# A nanobody against a bacterial thioesterase domain

A phenylalanine projects from a helix of this bacterial thioesterase domain-containing protein, next to a proline-rich loop and a strand lined with threonines. Together these formed the core of the site facing the nanobody.

Target sequence: MTIDPKDIDAHHRGTLTELLGVRFVEASRERVVAEVDIRDQLRTVGGPLHGGTLMALADIVGATATFLNLPPGTTTTTVESKTNFFEAGRDGVVRAESTPLHRGRRTMVWQTRVTDASGRLLAMTVQTQMVLEA

Starting nanobody: DVQLVESGGGLVQPGGSLRLSCAASGDITKFFEMGWYRQAPGKQRELVATISSFRVTNYADSVKGRFTISRDNAKNTVYLQMNSLRPEDTAVYYCNALEKKGRLTIEAYWGQGTLVTVSS

Backbone model:
């Protein structure tokens, strides 16, 4: 099952996702991909992409991936998200790709790799999502 | 306060079609899921179809291939297109909406129901 990325973009209107300029590229149960263009408001002092921007991007993508895997009658809340930062992002497009590490009844865990246009790994997030029943 | 109003039920012959509508009193984009349930006389209420805010759909096995759920966010309405109706589809059909009210809290809303009768 694959979801049109434009439906996901529209769902995030008026939220932090829109504010950051995140656009979804691919969305399936197995893989969610989104991108953001680096611009001055997303940078930290000294010019590189802010670590918080990378964290927010990864969180958004991992939570979206969780949502696409939820059974009927359930939703999700983030329990934990941890990001390791490897390289500075300076220019161009940053891409985040979430893939599953665990899809359980009560929790899901996602790995999100964040790369620059050359494919260099900038950061990696592991994120635990709780499955909430009505 | 959220109100859900179903319409489109009625009497139809086997093999026929009906389209149910569920109109919400407010913006349906706040619901992470909307759906249709049904309850036949003497039976438990059962899930028929759901559609998420990202338009992920789920169907009961008994209706797959015959029923289609869709949503129109601009009209704050969810639809159930029911084709190839059978006598066993006879039930009161209820609209349902689920809202995340807090980090750990879900609120459910239900409509009053609309009767679908499939009979010669």
């Amino acid at each position: 099952m694959t979801i049109d990325p434009k439906d996901i973009d529209a769902h995030h209107r008026g939220t932090l996702t829109e504010l950051l300029g995140v656009r979804f590229v691919e969305a399936s149960r197995e893989r969610v991909v989104a991108e953001v263009d680096i611009r001055d408001q997303l940078r930290t002092v000294g010019g590189p992409l802010h670590g918080g921007t990378l964290m927010a991007l990864a969180d958004i993508v991992g939570a979206t991936a969780t949502f696409l895997n939820l059974p009927p009658g359930t939703t999700t809340t983030t329990v934990e998200s941890k990001t390791n930062f490897f390289e500075a992002g300076r220019d161009g497009v940053v891409r985040a790709e979430s893939t599953p590490l665990h899809r359980g009844r009560r929790t899901m865990v996602w790995q999100t790799r964040v790369t620059d246009a050359s494919g260099r790994l900038l950061a990696m997030t592991v994120q635990t999502q709780m499955v909430l029943e009505a | 306060d959220v109100q859900l109003v179903e319409s489109g039920g009625g009497l139809v012959q086997p093999g026929g079609s009906l389209r149910l509508s569920c109109a919400a009193s407010g913006d349906i984009t706040k619901f992470f899921e909307m759906g249709w349930y049904r309850q036949a006389p003497g039976k438990q209420r059962e899930l028929v179809a759901t559609i998420s805010s990202f338009r992920v759909t789920n169907y009961a096995d008994s209706v797959k291939g015959r029923f289609t759920i869709s949503r129109d966010n601009a009209k704050n309405t969810v639809y159930l297109q029911m084709n190839s109706l059978r006598p066993e589809d006879t039930a009161v059909y209820y609209c349902n909406a689920l809202e995340k009210k807090g980090r750990l809290t879900i609120e459910a809303y239900w409509g009053q129901g609309t009767l679908v009768t499939v009979s010669s």

All structures and binding changes were computed, not measured. Residues are numbered sequentially along each chain, without an antibody numbering scheme. Each variant was compared with the reference, the best design up to that point.

## The proline loop, helices and threonine strand

With E33R, the binder was expected to bind far less tightly. Its Glu33, in CDR1, had rested against target Pro72 and hydrogen-bonded to the backbone of Gly73. Arginine gave no reliable pose, plausibly because it cannot accept a hydrogen bond from a backbone NH as a carboxylate can.

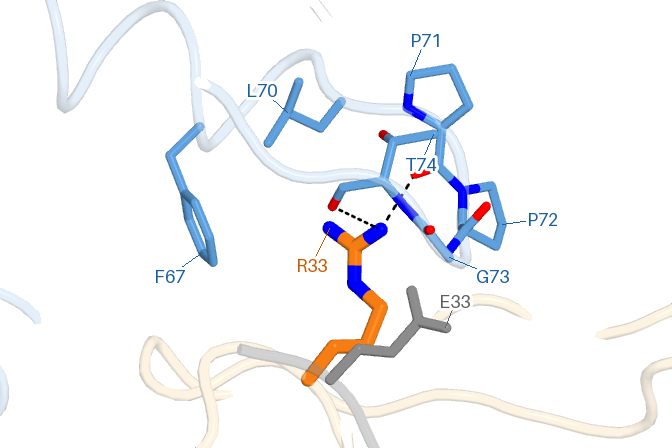
E33R near target Pro72 and Gly73, with the old side chain in gray, the new one in orange and target residues in blue. The close-ups each come from a single predicted structure, whose polar contacts are dashed; the description keeps to bonds found in a majority of the models.

S52K, in CDR2, helped predicted binding. Serine had touched only target Phe67, whereas lysine also reached Leu70 and hydrogen-bonded to the backbone of Thr74. Its long carbon chain and terminal amine seemed to suit a hydrophobic patch with a carbonyl beyond it. Although binder Arg55 stopped packing against target Asp7, this variant became the reference.

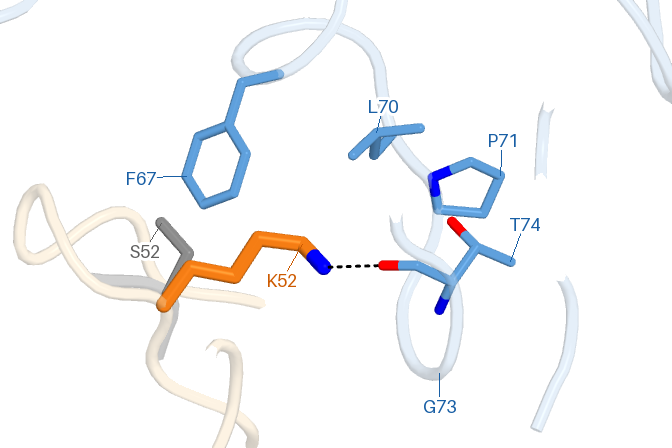
S52K among target Phe67, Leu70 and Thr74.

F54I rendered the binder much less sticky toward the target in the prediction. Phe54 of CDR2 had nestled among target Ile8, His11, Thr64, Phe67 and Leu68, and with isoleucine the complex could not be placed with confidence. Hydrophobicity alone was apparently insufficient where a broad, flat ring had filled the space.

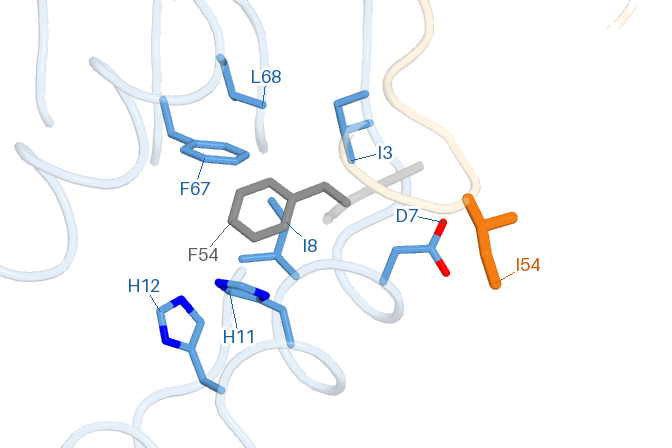
F54I laid onto the earlier pose, among target Ile8, His11, Phe67 and Leu68.

With K100L introduced in CDR3, computed affinity fell steeply. Lysine had lain against target Thr75 and hydrogen-bonded to the backbone of Thr76. Leucine kept Thr75 and added Leu132, but had no polar tip for the backbone. Binder Leu98 also lost target Ala134, and binder Ile106 lost Thr75, suggesting a wider disturbance of the loop.

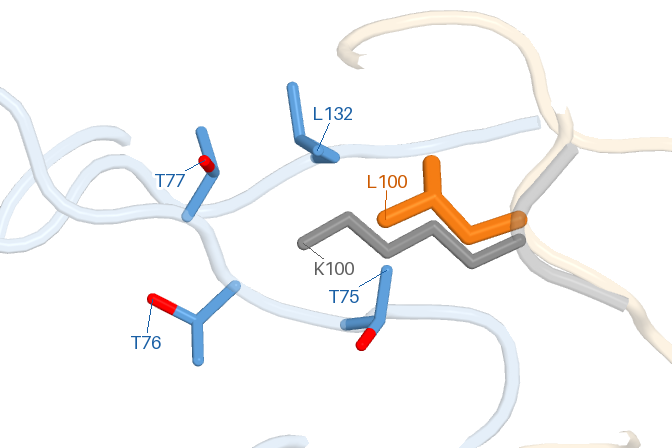
K100L beside target Thr75, Thr76 and Leu132.

With E33K, the binder was expected to bind much more weakly. As with arginine, no dependable pose emerged to replace glutamate's hold on target Pro72 and Gly73. A long, positively charged donor again seemed a poor match for this loop.

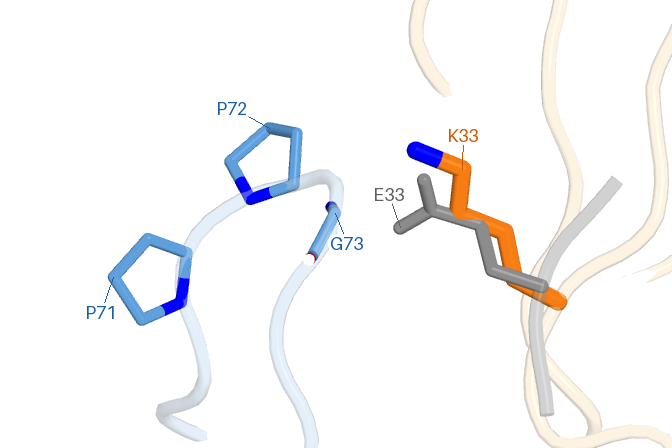
E33K near target Pro71, Pro72 and Gly73.

## CDR2 along the proline and helices

N58F improved predicted binding and was carried into the reference. Both asparagine and phenylalanine packed against target Pro72, so the binder gained no new partner. The benefit probably lay in the quality of the contact, since aromatic faces stack well against proline rings.

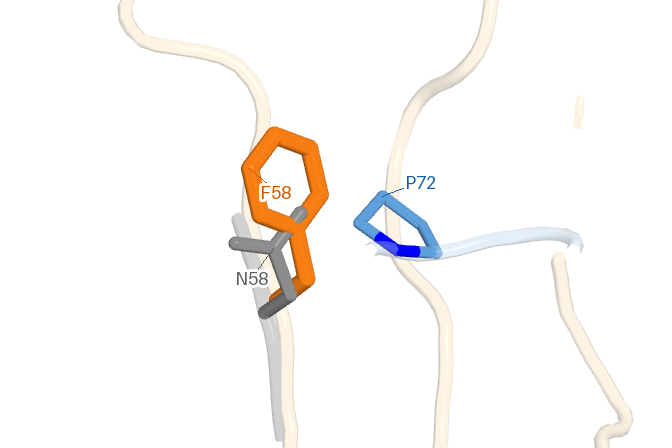
N58F next to target Pro72.

S53H left the modelled binder about as sticky as before. Histidine touched target His11 and Phe67, just as serine had, and its larger ring brought no evident advantage. The reference kept Ser53.

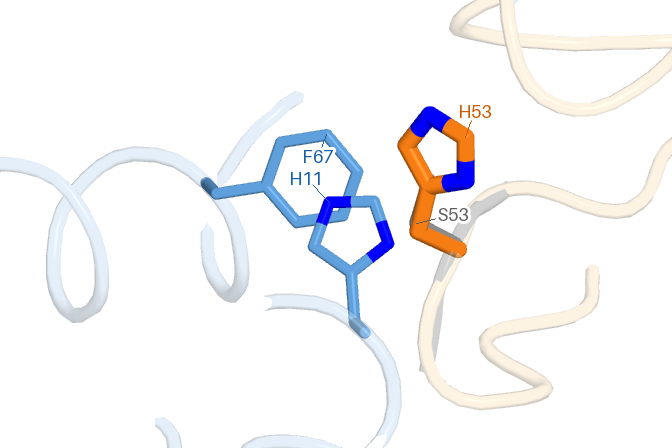
S53H beside target His11 and Phe67.

With S53H, R55K and V56L introduced together, computed affinity rose. Binder His53 still met target His11 and Phe67, and Lys55 preserved the salt bridge to target Asp7. Leu56 kept target Met1 while exchanging Ile3 for Leu68. Since S53H alone had been neutral, the other substitutions were likelier sources of the gain, though their effects could not be separated. All three entered the reference.

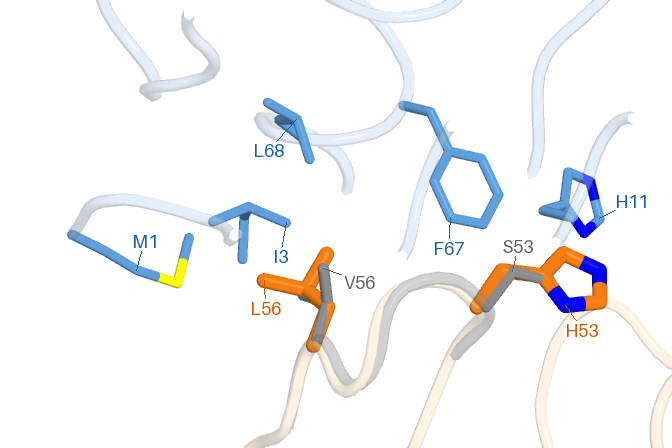
V56L and S53H with target Met1, Ile3, His11, Phe67 and Leu68.

## The strands and neighboring side chains

With K100R, the binder was expected to bind less tightly. Arginine retained the hydrogen bond to the target's Thr76 backbone, but shifted its packing from Thr75 to Thr77, with which it also hydrogen-bonded. Meanwhile, the backbone of binder Arg103 lost its own bond to Thr77. The bulkier tip may have competed with that neighbor, a cost not offset by binder Leu56 reaching target Phe67.

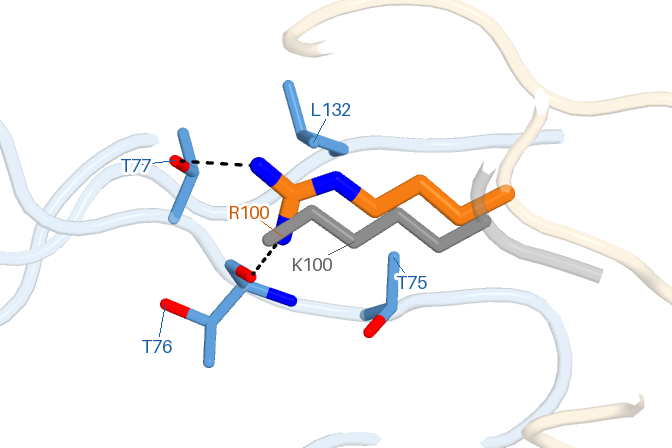
K100R along target Thr75, Thr76 and Thr77.

E33Y hurt predicted binding badly. Tyrosine lay against target Pro72 and Gly73 but lacked glutamate's backbone hydrogen bond. Binder Leu47 lost Pro72, and binder Lys52 moved its hydrogen bond from target Thr74 to Leu70. Added packing by binder Phe54 and Leu56 did not compensate, so the acidic side chain appeared more useful here than a large ring.

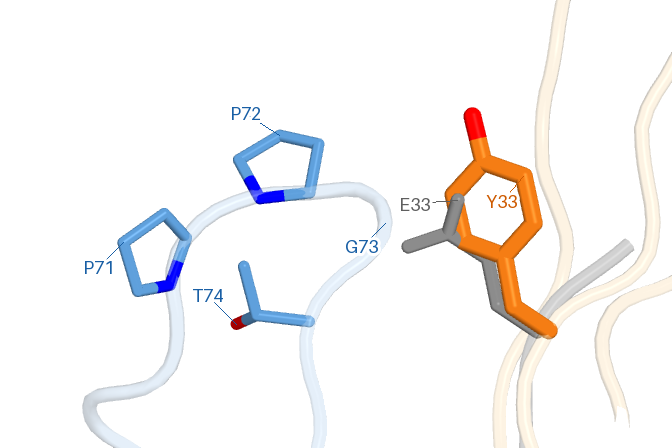
E33Y against target Pro72, Gly73 and Thr74.

L98I, in CDR3, made the modelled binder far less sticky. Leucine had spanned target Gly73 and Ala134, while isoleucine touched only Gly73. Binder Phe32 and Leu56 picked up contacts around target Phe67, but binder Lys52 lost its bond to Thr74 and binder Phe54 lost Leu68. Branching closer to the backbone may have changed how the whole nanobody sat.

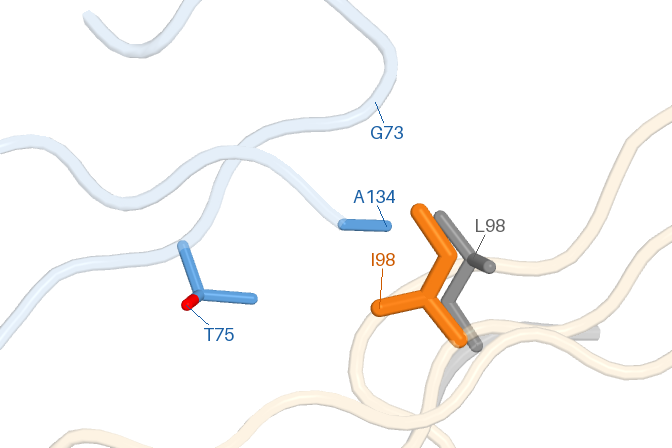
L98I near target Gly73, Thr75 and Ala134.

With H53I introduced, computed affinity held roughly steady. Isoleucine met the same target residues, His11 and Phe67, and binder Phe54 gained a contact with Thr64. Small polar, aromatic and branched side chains had thus all fared similarly at this position. His53 stayed in the reference.

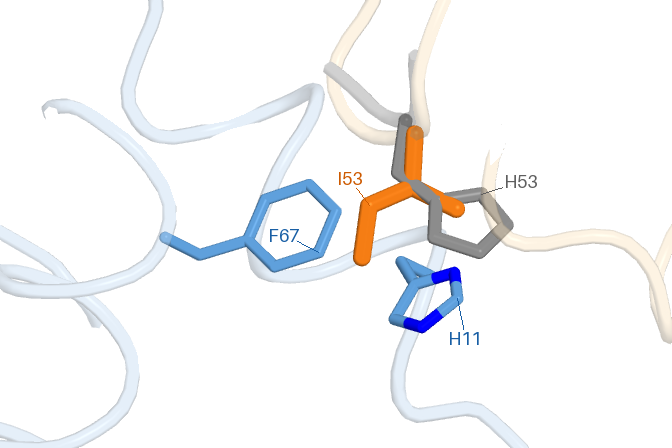
H53I beside target His11 and Phe67.

With R103G, in CDR3, the binder was expected to bind more weakly. Arginine had hydrogen-bonded through its main chain to target Thr77 and through its side chain to the backbone of Thr78. Glycine made no consistent contact. Losing even the main-chain bond suggested that the loop had become too flexible to stay in place.

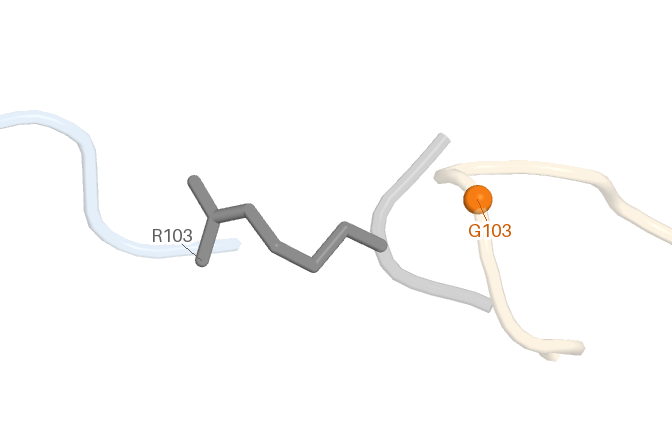
R103G, with the old binder laid onto the new pose and no target residue close enough to be drawn.

The CDR3 combination R103K, L104V and I106L was very damaging to predicted binding. Binder Lys103 packed on target Thr77 without arginine's hydrogen bonds, and Val104 settled against Thr77 and Leu132, which leucine had only grazed. Leu106 kept target Thr75 and Ala134 and gained Thr74, but gave up Leu132 and Glu133. Binder Phe32 and Lys52 also lost their hold on Thr74. The missing hydrogen bonds may have mattered, but no single substitution could be blamed.

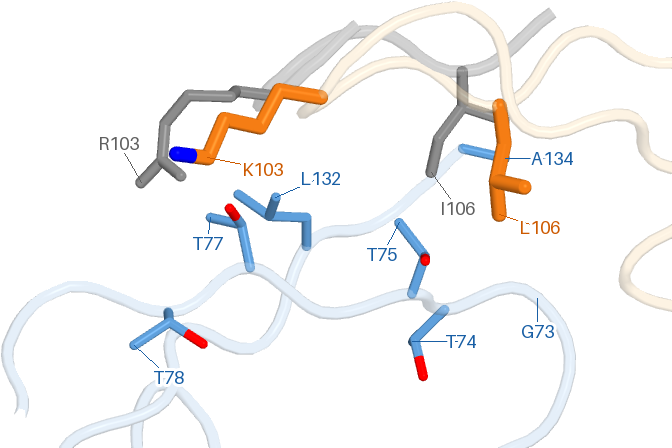
I106L and R103K with target Thr74, Thr75, Thr77, Thr78, Leu132 and Ala134.

## The target's termini and proline loop

Together, T50L, K55R and L56K rendered the binder much less sticky in the prediction, and left no trustworthy pose. In the reference, binder Thr50 had brushed target Pro72, Lys55 had paired with Asp7, and Leu56 had covered Met1 and Leu68. Arginine at 55 had been tolerated earlier, so added bulk at 50 or a charge in the hydrophobic patch at 56 seemed the likelier cause.

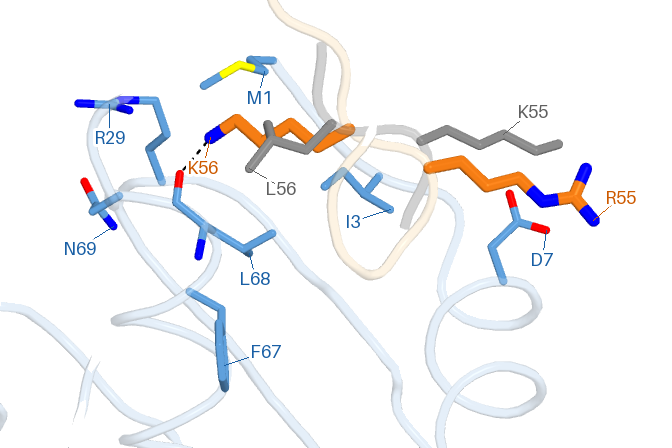
L56K and K55R near target Met1, Ile3, Asp7 and Leu68.

With E33D introduced, computed affinity fell. Aspartate kept the hydrogen bond to the target's Gly73 backbone but, being a carbon shorter, no longer packed on Pro72. The loss was milder than with arginine, lysine or tyrosine, suggesting that the carboxylate mattered most and glutamate's length added to it.

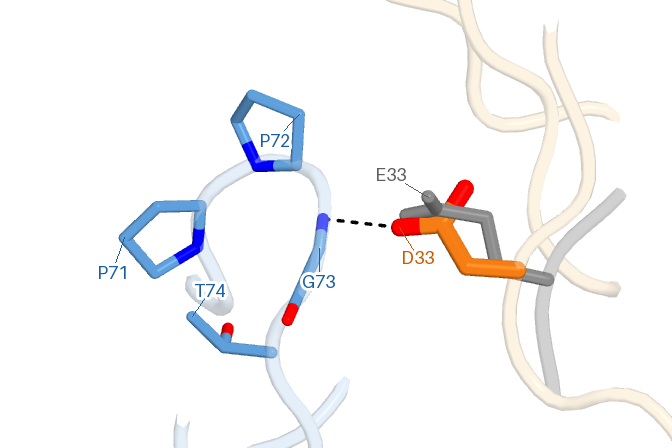
E33D near target Pro72 and Gly73.

With L104P, the binder was expected to bind less tightly. Leucine had only skimmed target Thr77, Met130 and Leu132, and proline skimmed just Leu132. The neighboring binder Arg103, however, lost its main-chain bond to Thr77. Proline's rigid ring probably altered the shape of the loop.

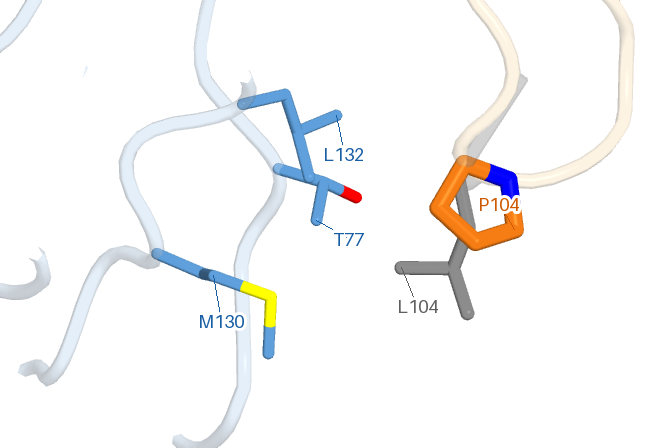
L104P near target Thr77, Met130 and Leu132.

F58I hurt predicted binding. Isoleucine still touched target Pro72, so the contacts alone did not explain the loss. Phenylalanine had now outperformed both a polar and an aliphatic side chain, supporting the inference that a flat aromatic face suited this proline.

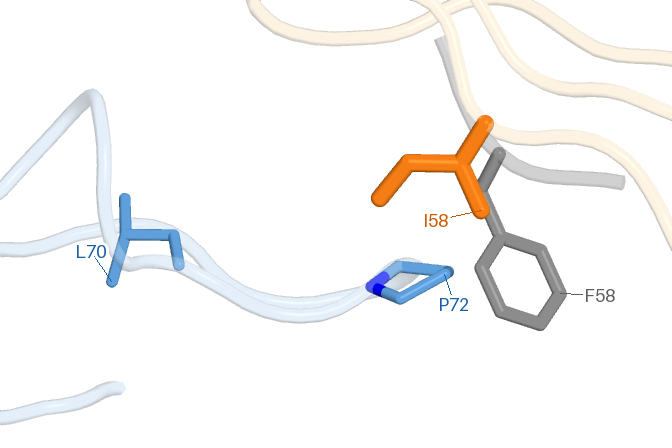
F58I near target Leu70 and Pro72.

## The whole interface

The best design carried S52K, S53H, R55K, V56L and N58F, all in CDR2. It had a confidently modelled interface and was predicted to bind far better than the starting nanobody.

Final nanobody: DVQLVESGGGLVQPGGSLRLSCAASGDITKFFEMGWYRQAPGKQRELVATIKHFKLTFYADSVKGRFTISRDNAKNTVYLQMNSLRPEDTAVYYCNALEKKGRLTIEAYWGQGTLVTVSS

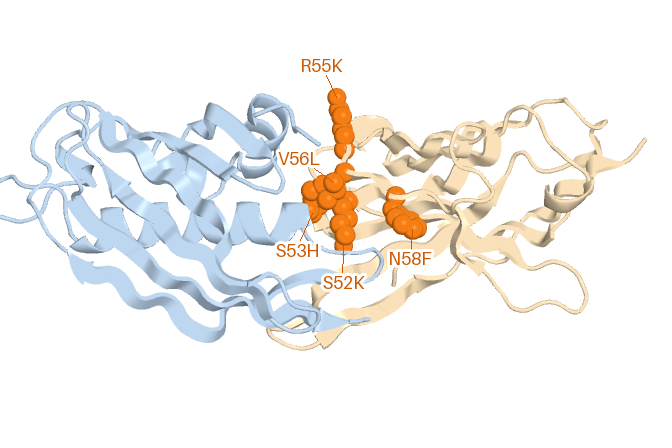
The final complex, with the target in pale blue, the binder in pale orange and side chains that differ from the start as orange spheres.

At the target's proline loop, the predictions favored binder Glu33 for the Gly73 backbone and an aromatic ring at 58 against Pro72. Along the helices, they favored Lys52 reaching past target Phe67 and Leu70 to the Thr74 backbone, and Phe54 among target Ile8, His11, Phe67 and Leu68. Binder position 53 was permissive. The best design also placed a positive charge at 55 opposite target Asp7 and a hydrophobic residue at 56 by Met1, though neither was tested alone.

Along the strands, the predictions favored leaving CDR3 intact: Leu98 bridging target Gly73 and Ala134, and Lys100 and Arg103 bonding to the backbone of the threonine strand. Binder Phe32 and Ile106 supplied further packing around target Thr75. The predictions argued against positive or bulky residues at binder position 33, isoleucine at 54, 58 or 98, leucine or arginine at 100, and glycine at 103 or proline at 104. Across the site, new packing did not appear to repay the loss of hydrogen bonds to the target's backbone.